# Design review: a minibinder against a LAGLIDADG protein

The target is a homing endonuclease LAGLIDADG domain-containing protein from an unclassified Bradyrhizobium.

Target sequence: MLSVTDGDARHLAGMMDCFGQVGIQKNTMFVRFKTAYLDRLEVIRSILGTDQKPKGPFDNGGDSKRLQYELVLVGKELATLENLVTSRMLTNRRHAFRQTRDQLHKLRQRLGLSGKLKIARPEEM

Starting binder sequence: EEWISIDEALAAMDRISERLAKDGFLPFSLDLEFLDSDGKTGRITYTFYNKNGDEKVVTAPAIRE

Backbone model:
Amino acid sequence: MLSVTDGDARHLAGMMDCFGQVGIQKNTMFVRFKTAYLDRLEVIRSILGTDQKPKGPFDNGGDSKRLQYELVLVGKELATLENLVTSRMLTNRRHAFRQTRDQLHKLRQRLGLSGKLKIARPEEM
Amino acid sequence: EEWISIDEALAAMDRISERLAKDGFLPFSLDLEFLDSDGKTGRITYTFYNKNGDEKVVTAPAIRE
């Protein structure tokens, strides 16, 4: 079982406050950390114990000439991250997980507006 | 096998979702995929995770007329 210290969880929360992004792509919630500093992504990976590898480098063409890397978390790693950081974040970004989950709920409502759809009774697997 | 209205299906999904939330499972993805060659038969899949990374899935067959 993953054992994360309070100090490590606070470090992750700080990274979320500074450069973490919560969003939805293809009906799936994600968190993205994007930075020129690959060692910051390695710290995140180490704390979470994830096998997800950073993507990049990317040339974003902004004011900085430095190449960018990103780490994207979904599924169980996202759930772990949310649990560790939500109570420890200090900025308005702490609301991003709930706000994004509300967006996922709105996508569910769009199924109801699809019109000519029949559905069997849902079952938990 | 029993086909129900979209409103009833959404209500059933909400009841299951509330039950899962009591066990610490929150939704992370919702997918509607049409699987056969005419694009009418499909499946709705709602995926949940708890804080430990355990997964639960709720599914329902769907037909687009």

Every structure here, and every gain, loss or tie in binding, is computed rather than measured.

## The first strand

The first mutant of the template (the best design so far, initially the starting binder) is Phe28Tyr+Leu30Pro. Binder Phe28 rests against target Met29, Leu78 and Ala79, while Leu30 pairs its backbone with target Asn27 and touches Arg108 and Leu111. The pair appears to have no effect on predicted binding. Tyr28 adds hydrogen bonds to target Glu82 and Arg101; Pro30, lacking an amide hydrogen, loses Asn27 but touches Leu104 and Arg108. Gains and losses may cancel.

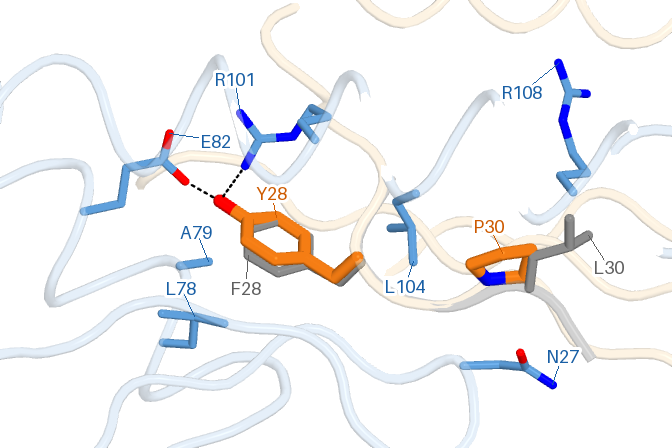
Phe28Tyr+Leu30Pro, with old side chains gray, new ones orange, and target residues including Asn27, Glu82 and Arg101 blue. Throughout, dashed lines are the polar contacts of just the one model drawn; the text goes by what most predictions agree on, which may be fewer bonds.

Leu30Asp puts a charge in place of that same leucine. In the model, this mutant performs on par with the template. Asp30 keeps the backbone pairing, touches target Leu104 and forms a salt bridge with Arg108, which may repay the lost Leu111 contact.

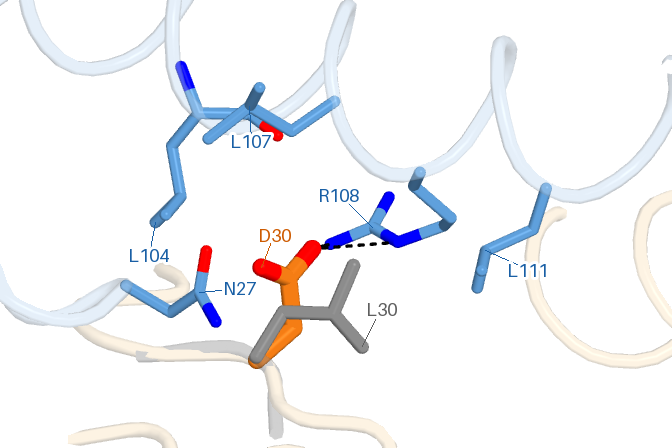
Leu30Asp with target Asn27, Leu104, Arg108 and Leu111.

## The helix and the surrounding loops and strands

Glu8Lys reverses a charge on the binder's helix that pairs with target Arg121. If you make this edit, predicted binding goes down. The model cannot place the mutant reliably, so repulsion from Arg121 is only a plausible explanation.

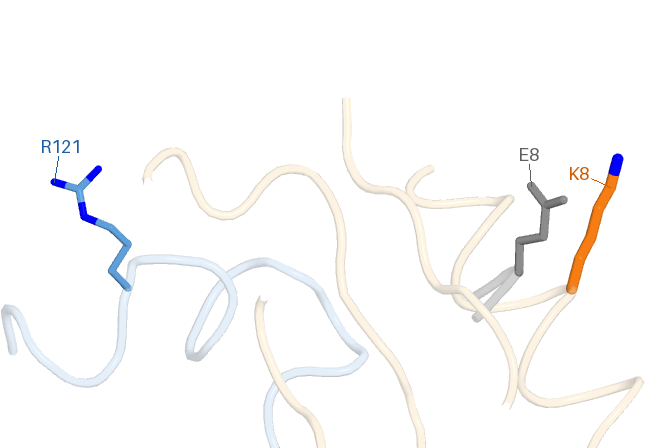
Glu8Lys with target Arg121.

Ile6Gln replaces a helix residue lying against target Gly112 and Ile119. Compared with the template, it produces tighter predicted binding and is carried forward. Gln6 keeps both contacts and hydrogen-bonds to the backbone of target Gly115 and Leu117. These bonds probably help in this setting, although binder Glu8 loses its salt bridge.

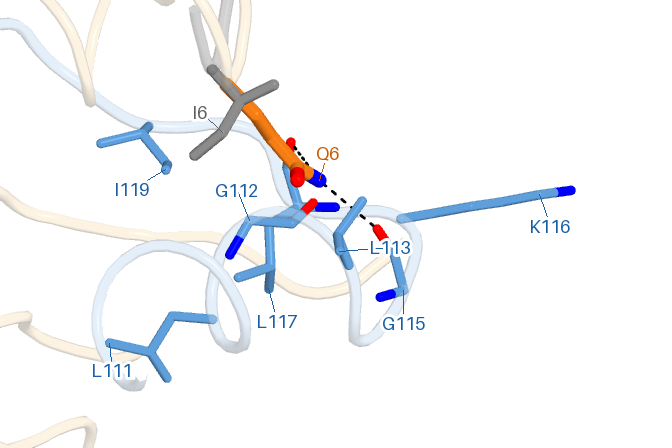
Ile6Gln with target Gly112, Gly115, Leu117 and Ile119.

Lys51Pro alters a binder loop residue touching target Asn83. It appears to leave predicted binding unchanged. Proline touches Asn83 too, suggesting that the lysine's charge matters little.

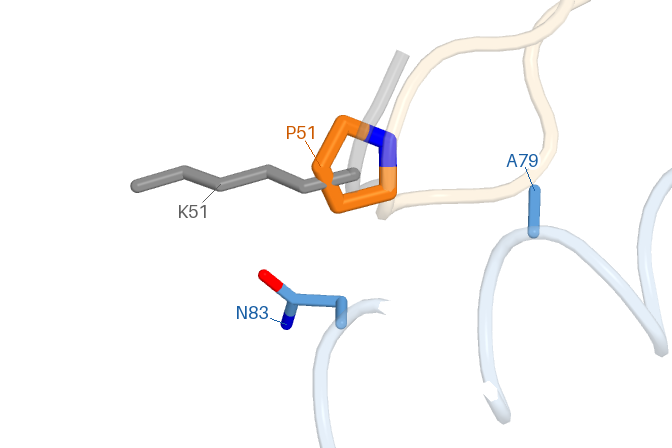
Lys51Pro with target Ala79 and Asn83.

In Ile4Ser+Gly53Arg, the old isoleucine pairs its backbone with target Ile119 and contacts Ala120 and Arg121, while the third-strand glycine just grazes target Lys76. The mutant is predicted to perform worse than the template. Arg53 reaches target Lys76 and Thr80, but Ser4 retains only the backbone bond, and binder Gln6 loses its bonds to Gly115 and Leu117. Lost packing may outweigh the gains, though neither edit is tested alone.

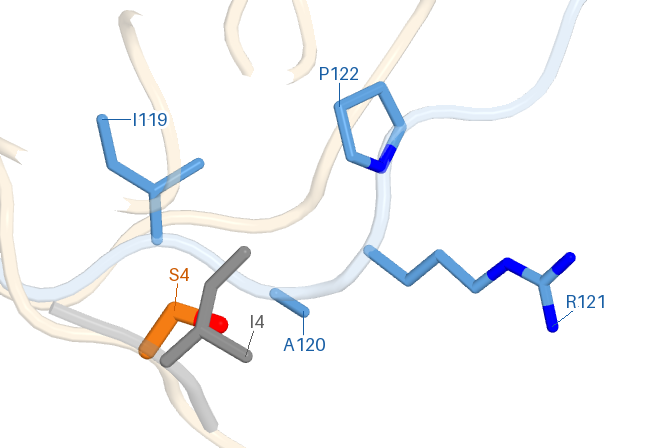
Ile4Ser with target Ile119, Ala120 and Arg121.

Leu10Phe+Thr41Ile changes a helix leucine that contacts target Arg108 and a second-strand threonine with no lasting target partner. With both edits, predicted binding goes down sharply. No dependable bound structure emerges, so contacts cannot explain the drop or assign it to either edit.

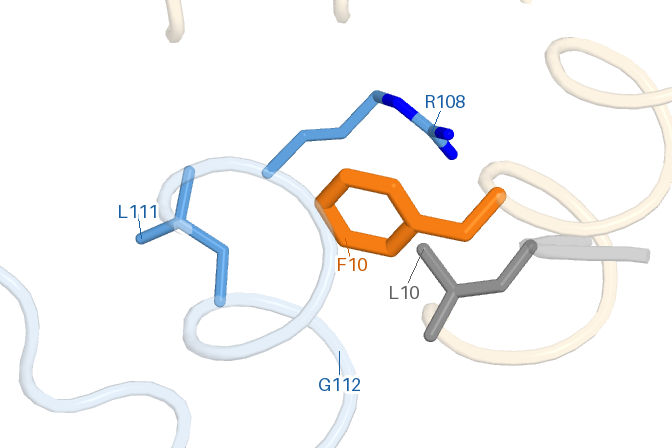
Leu10Phe with target Arg108, Leu111 and Gly112.

Met13Leu+Phe28Ile replaces a helix methionine on target Pro122 and the ring lying against target Met29, Leu78, Ala79 and Arg101. Relative to the template, the pair produces looser computed binding. Leu13 still touches Pro122, whereas Ile28 keeps its backbone bond but packs only against target Gly75. Losing the broad aromatic surface is the likelier cause, though it is not isolated.

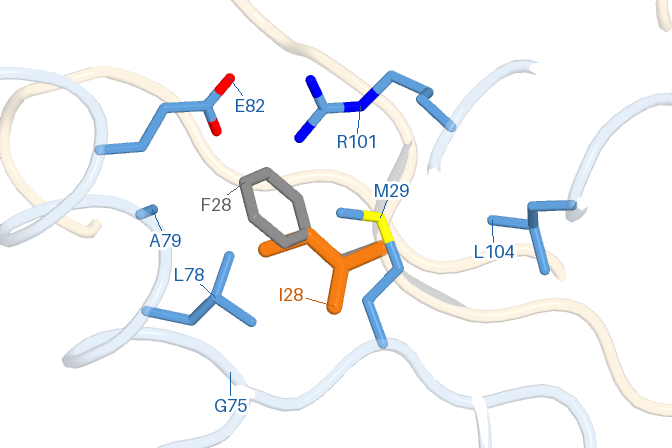
Phe28Ile with target Met29, Gly75, Leu78 and Ala79.

Val57Ile enlarges a third-strand residue whose backbone pairs with target Met125. It appears to make no difference to predicted binding. The pairing persists, and the extra carbon finds no new target contact.

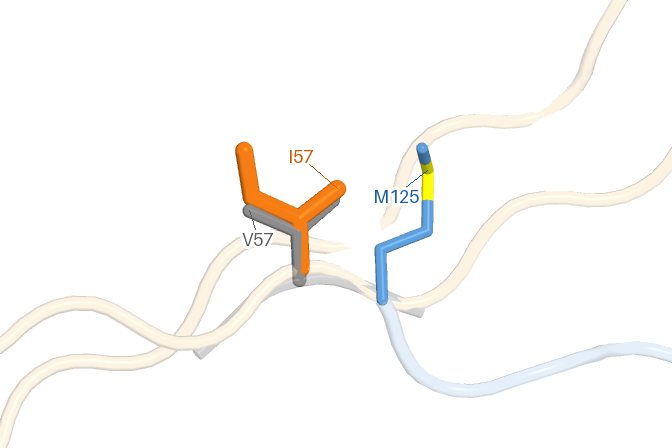
Val57Ile with target Met125.

## Around the target's C-terminal tail and Asn83

Ala9Tyr puts a large ring where a methyl group on the binder's helix meets target Ile119. In the model, this mutant performs better than the template and replaces it. Tyr9 spans target Leu111, Ile119 and Pro122, probably burying more nonpolar surface. Binder Glu2 also gains a backbone bond and a salt bridge with target Arg121, while binder Gln6 loses its bond to Leu117 and binder Lys56 its salt bridge to Glu124.

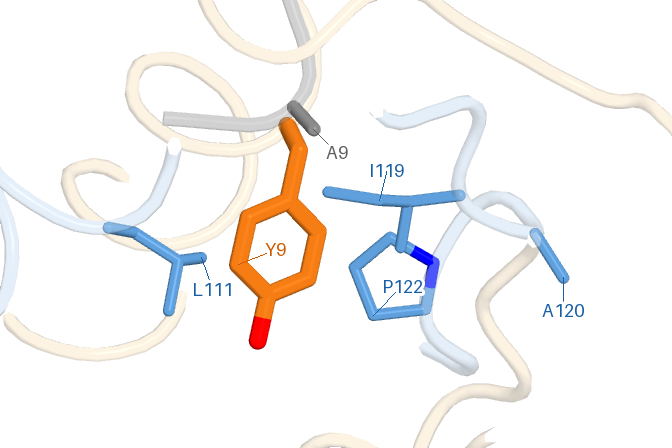
Ala9Tyr with target Leu111, Ile119 and Pro122.

Lys51Pro recurs on this template, where the lysine touches target Met1 and Asn83. If you make the edit here, predicted binding stays put. Proline keeps only Asn83, so the Met1 contact seems dispensable.

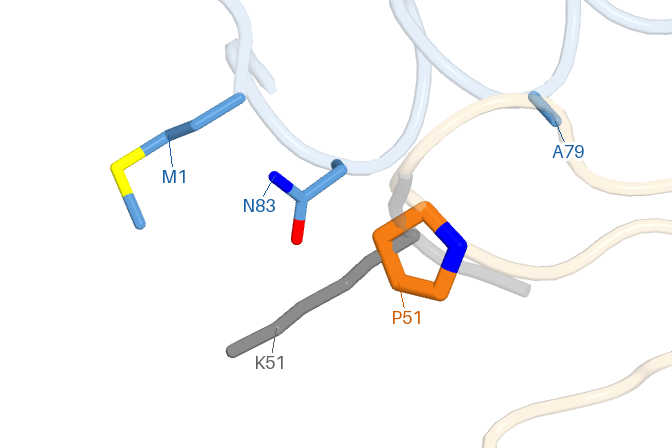
Lys51Pro with target Met1, Ala79 and Asn83.

Ala12Leu enlarges another helix alanine, this one against target Pro122. Compared with the template, it produces equivalent predicted binding. Leu12 reaches target Arg121, Pro122 and Glu124, but binder Met13 and Ile16 lose Pro122, suggesting that the added bulk merely displaces its neighbours.

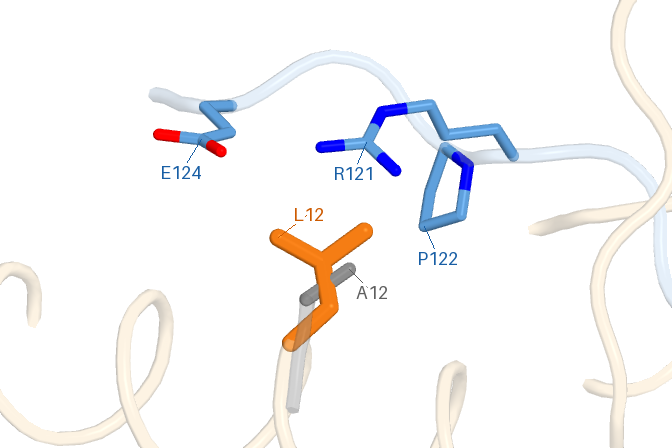
Ala12Leu with target Arg121, Pro122 and Glu124.

Glu1Gln+Leu10Phe changes the binder's first residue, which touches target Ala120, and the leucine against target Arg108. The pair appears to improve predicted binding, and both edits join the template. Gln1 keeps its contact and Phe10 adds target Leu111, while binder Tyr46 loses Arg108. The ring may supply the gain, but it is never tested alone. Its earlier poor showing could reflect either Thr41Ile or the different template.

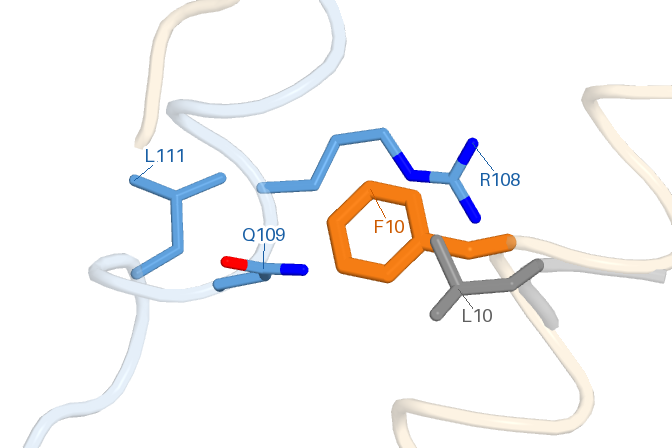
Leu10Phe with target Arg108, Gln109 and Leu111.

## The target's helices and Leu117

Tyr49Val removes a second-strand ring lying across target Gly75, Lys76 and Ala79. This mutant is predicted to perform far worse than the template. Valine only brushes Gly75 and Lys76 and is probably too short to cover this patch, even though binder Phe28 picks up a Gly75 contact.

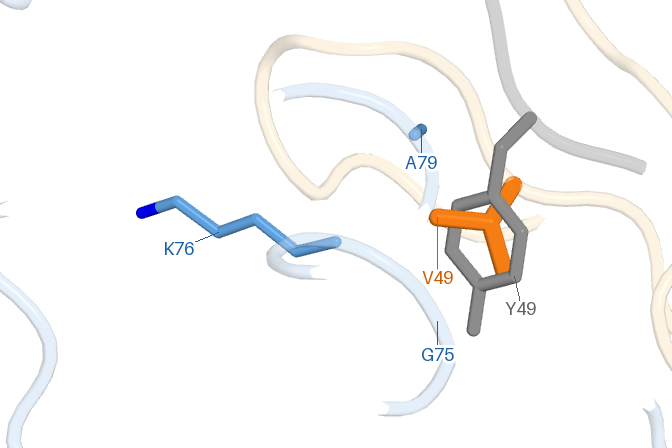
Tyr49Val with target Gly75, Lys76 and Ala79.

Gln6Ile restores the starting residue at a point when the glutamine touches target Ile119 and bonds to the backbone of Arg108. With this edit, predicted binding goes up, and it is kept. Ile6 now nestles against target Leu111, Gly112 and Leu117. The preference here seems to depend on context: with Tyr9 and Phe10 nearby, glutamine no longer makes its earlier bonds to Gly115 and Leu117, and a nonpolar side chain may fit better.

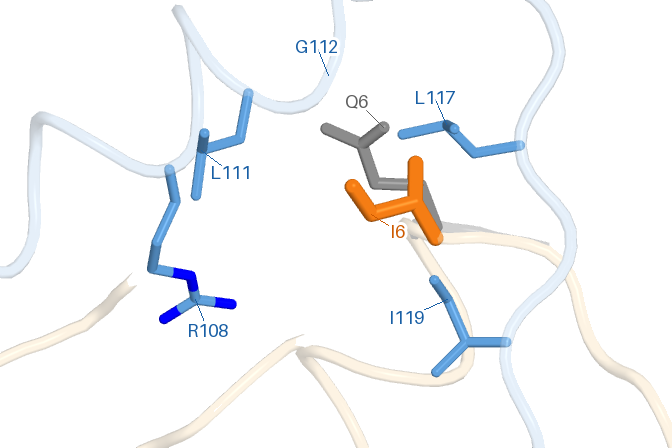
Gln6Ile with target Arg108, Leu111, Gly112 and Leu117.

Leu30Ser shrinks the first-strand leucine, which pairs with target Asn27 and touches Leu111. Set against the template, it produces much looser predicted binding. Ser30 keeps the pairing but trades Leu111 for Leu107. The tolerated proline and aspartate both engage target Leu104 and Arg108, so serine may lack that compensation, although those mutants use an earlier template.

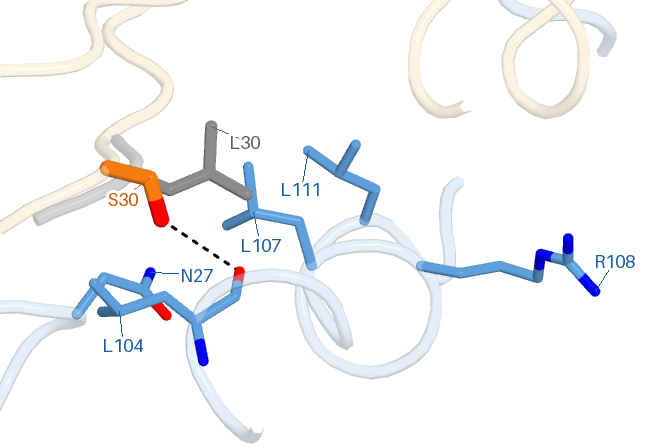
Leu30Ser with target Asn27, Leu107, Arg108 and Leu111.

## The third strand and the loop before it

Lys51Pro comes up again, with the lysine now touching only target Asn83. It appears to have no effect on modelled binding. Proline preserves that contact, consistent with an undemanding position.

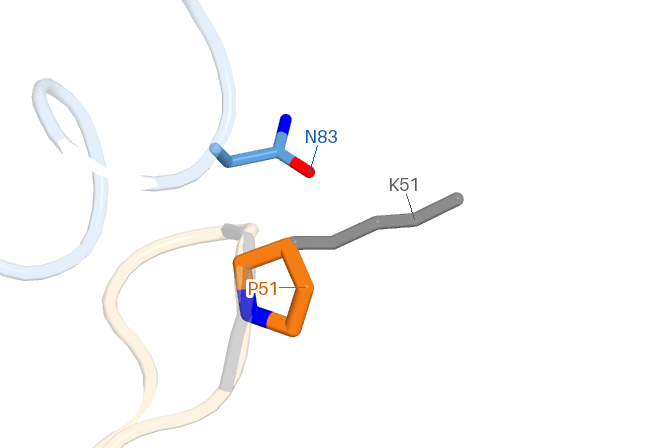
Lys51Pro with target Asn83.

Arg64Leu removes a charge from a third-strand residue that leans on target Leu117. In the model, the mutant performs far worse than the template. Leu64 keeps Leu117 and adds target Lys116, so the contacts do not account for the loss.

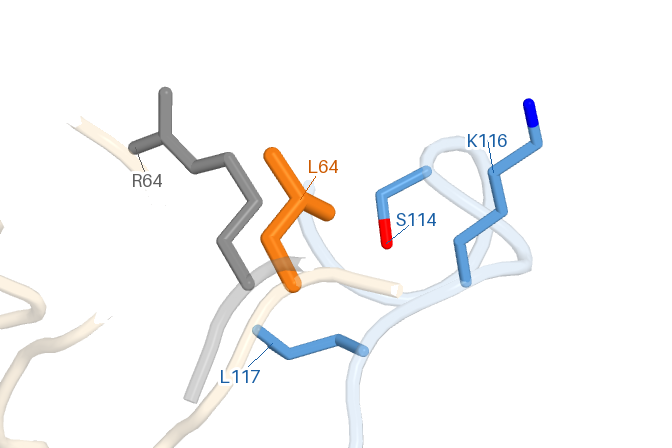
Arg64Leu with target Ser114, Lys116 and Leu117.

## The whole interface

The best design of the series differs from the start by Glu1Gln+Ala9Tyr+Leu10Phe. It is predicted to bind far better than the start, and its interface is modelled with confidence.

Final binder sequence: QEWISIDEYFAAMDRISERLAKDGFLPFSLDLEFLDSDGKTGRITYTFYNKNGDEKVVTAPAIRE

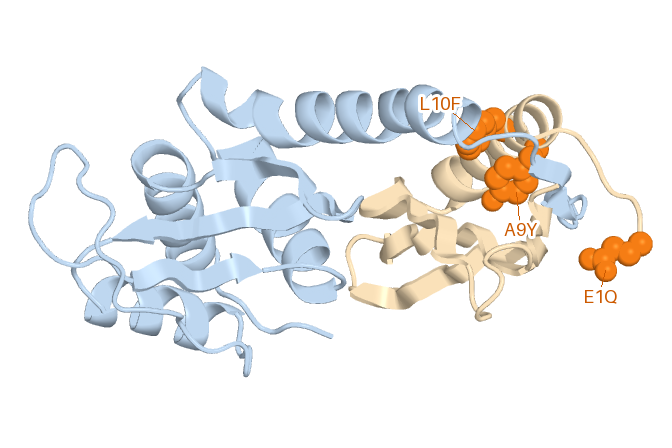
The final complex, with the target pale blue, the binder pale orange and the side chains that differ from the start as orange spheres.

The predictions favor a binder that pairs its backbone with two stretches of the target. Binder residues 28 and 30 bond to target Met29 and Asn27, while binder residues 2, 4, 61, 63 and 65 hold the target's tail from Lys116 to Arg121.

Around that frame, they favor large side chains on nonpolar patches. The clearest cases are binder Tyr9 against target Ile119 and Pro122, and binder Tyr49 across target Gly75, Lys76 and Ala79. Rings at binder positions 10 and 28 and isoleucine at 4 also look useful, on evidence from paired edits only. Position 6 favors isoleucine in the design carrying Tyr9 and Phe10, but glutamine in the starting one. Position 30 seems to need leucine or a substitute that engages target Leu104 and Arg108.

Proline at binder position 51, isoleucine at 57 and leucine at 12 are tolerated without predicted benefit. The predictions argue against lysine at 8, serine at 30, valine at 49 and leucine at 64, and they leave isoleucine at 41 suspect.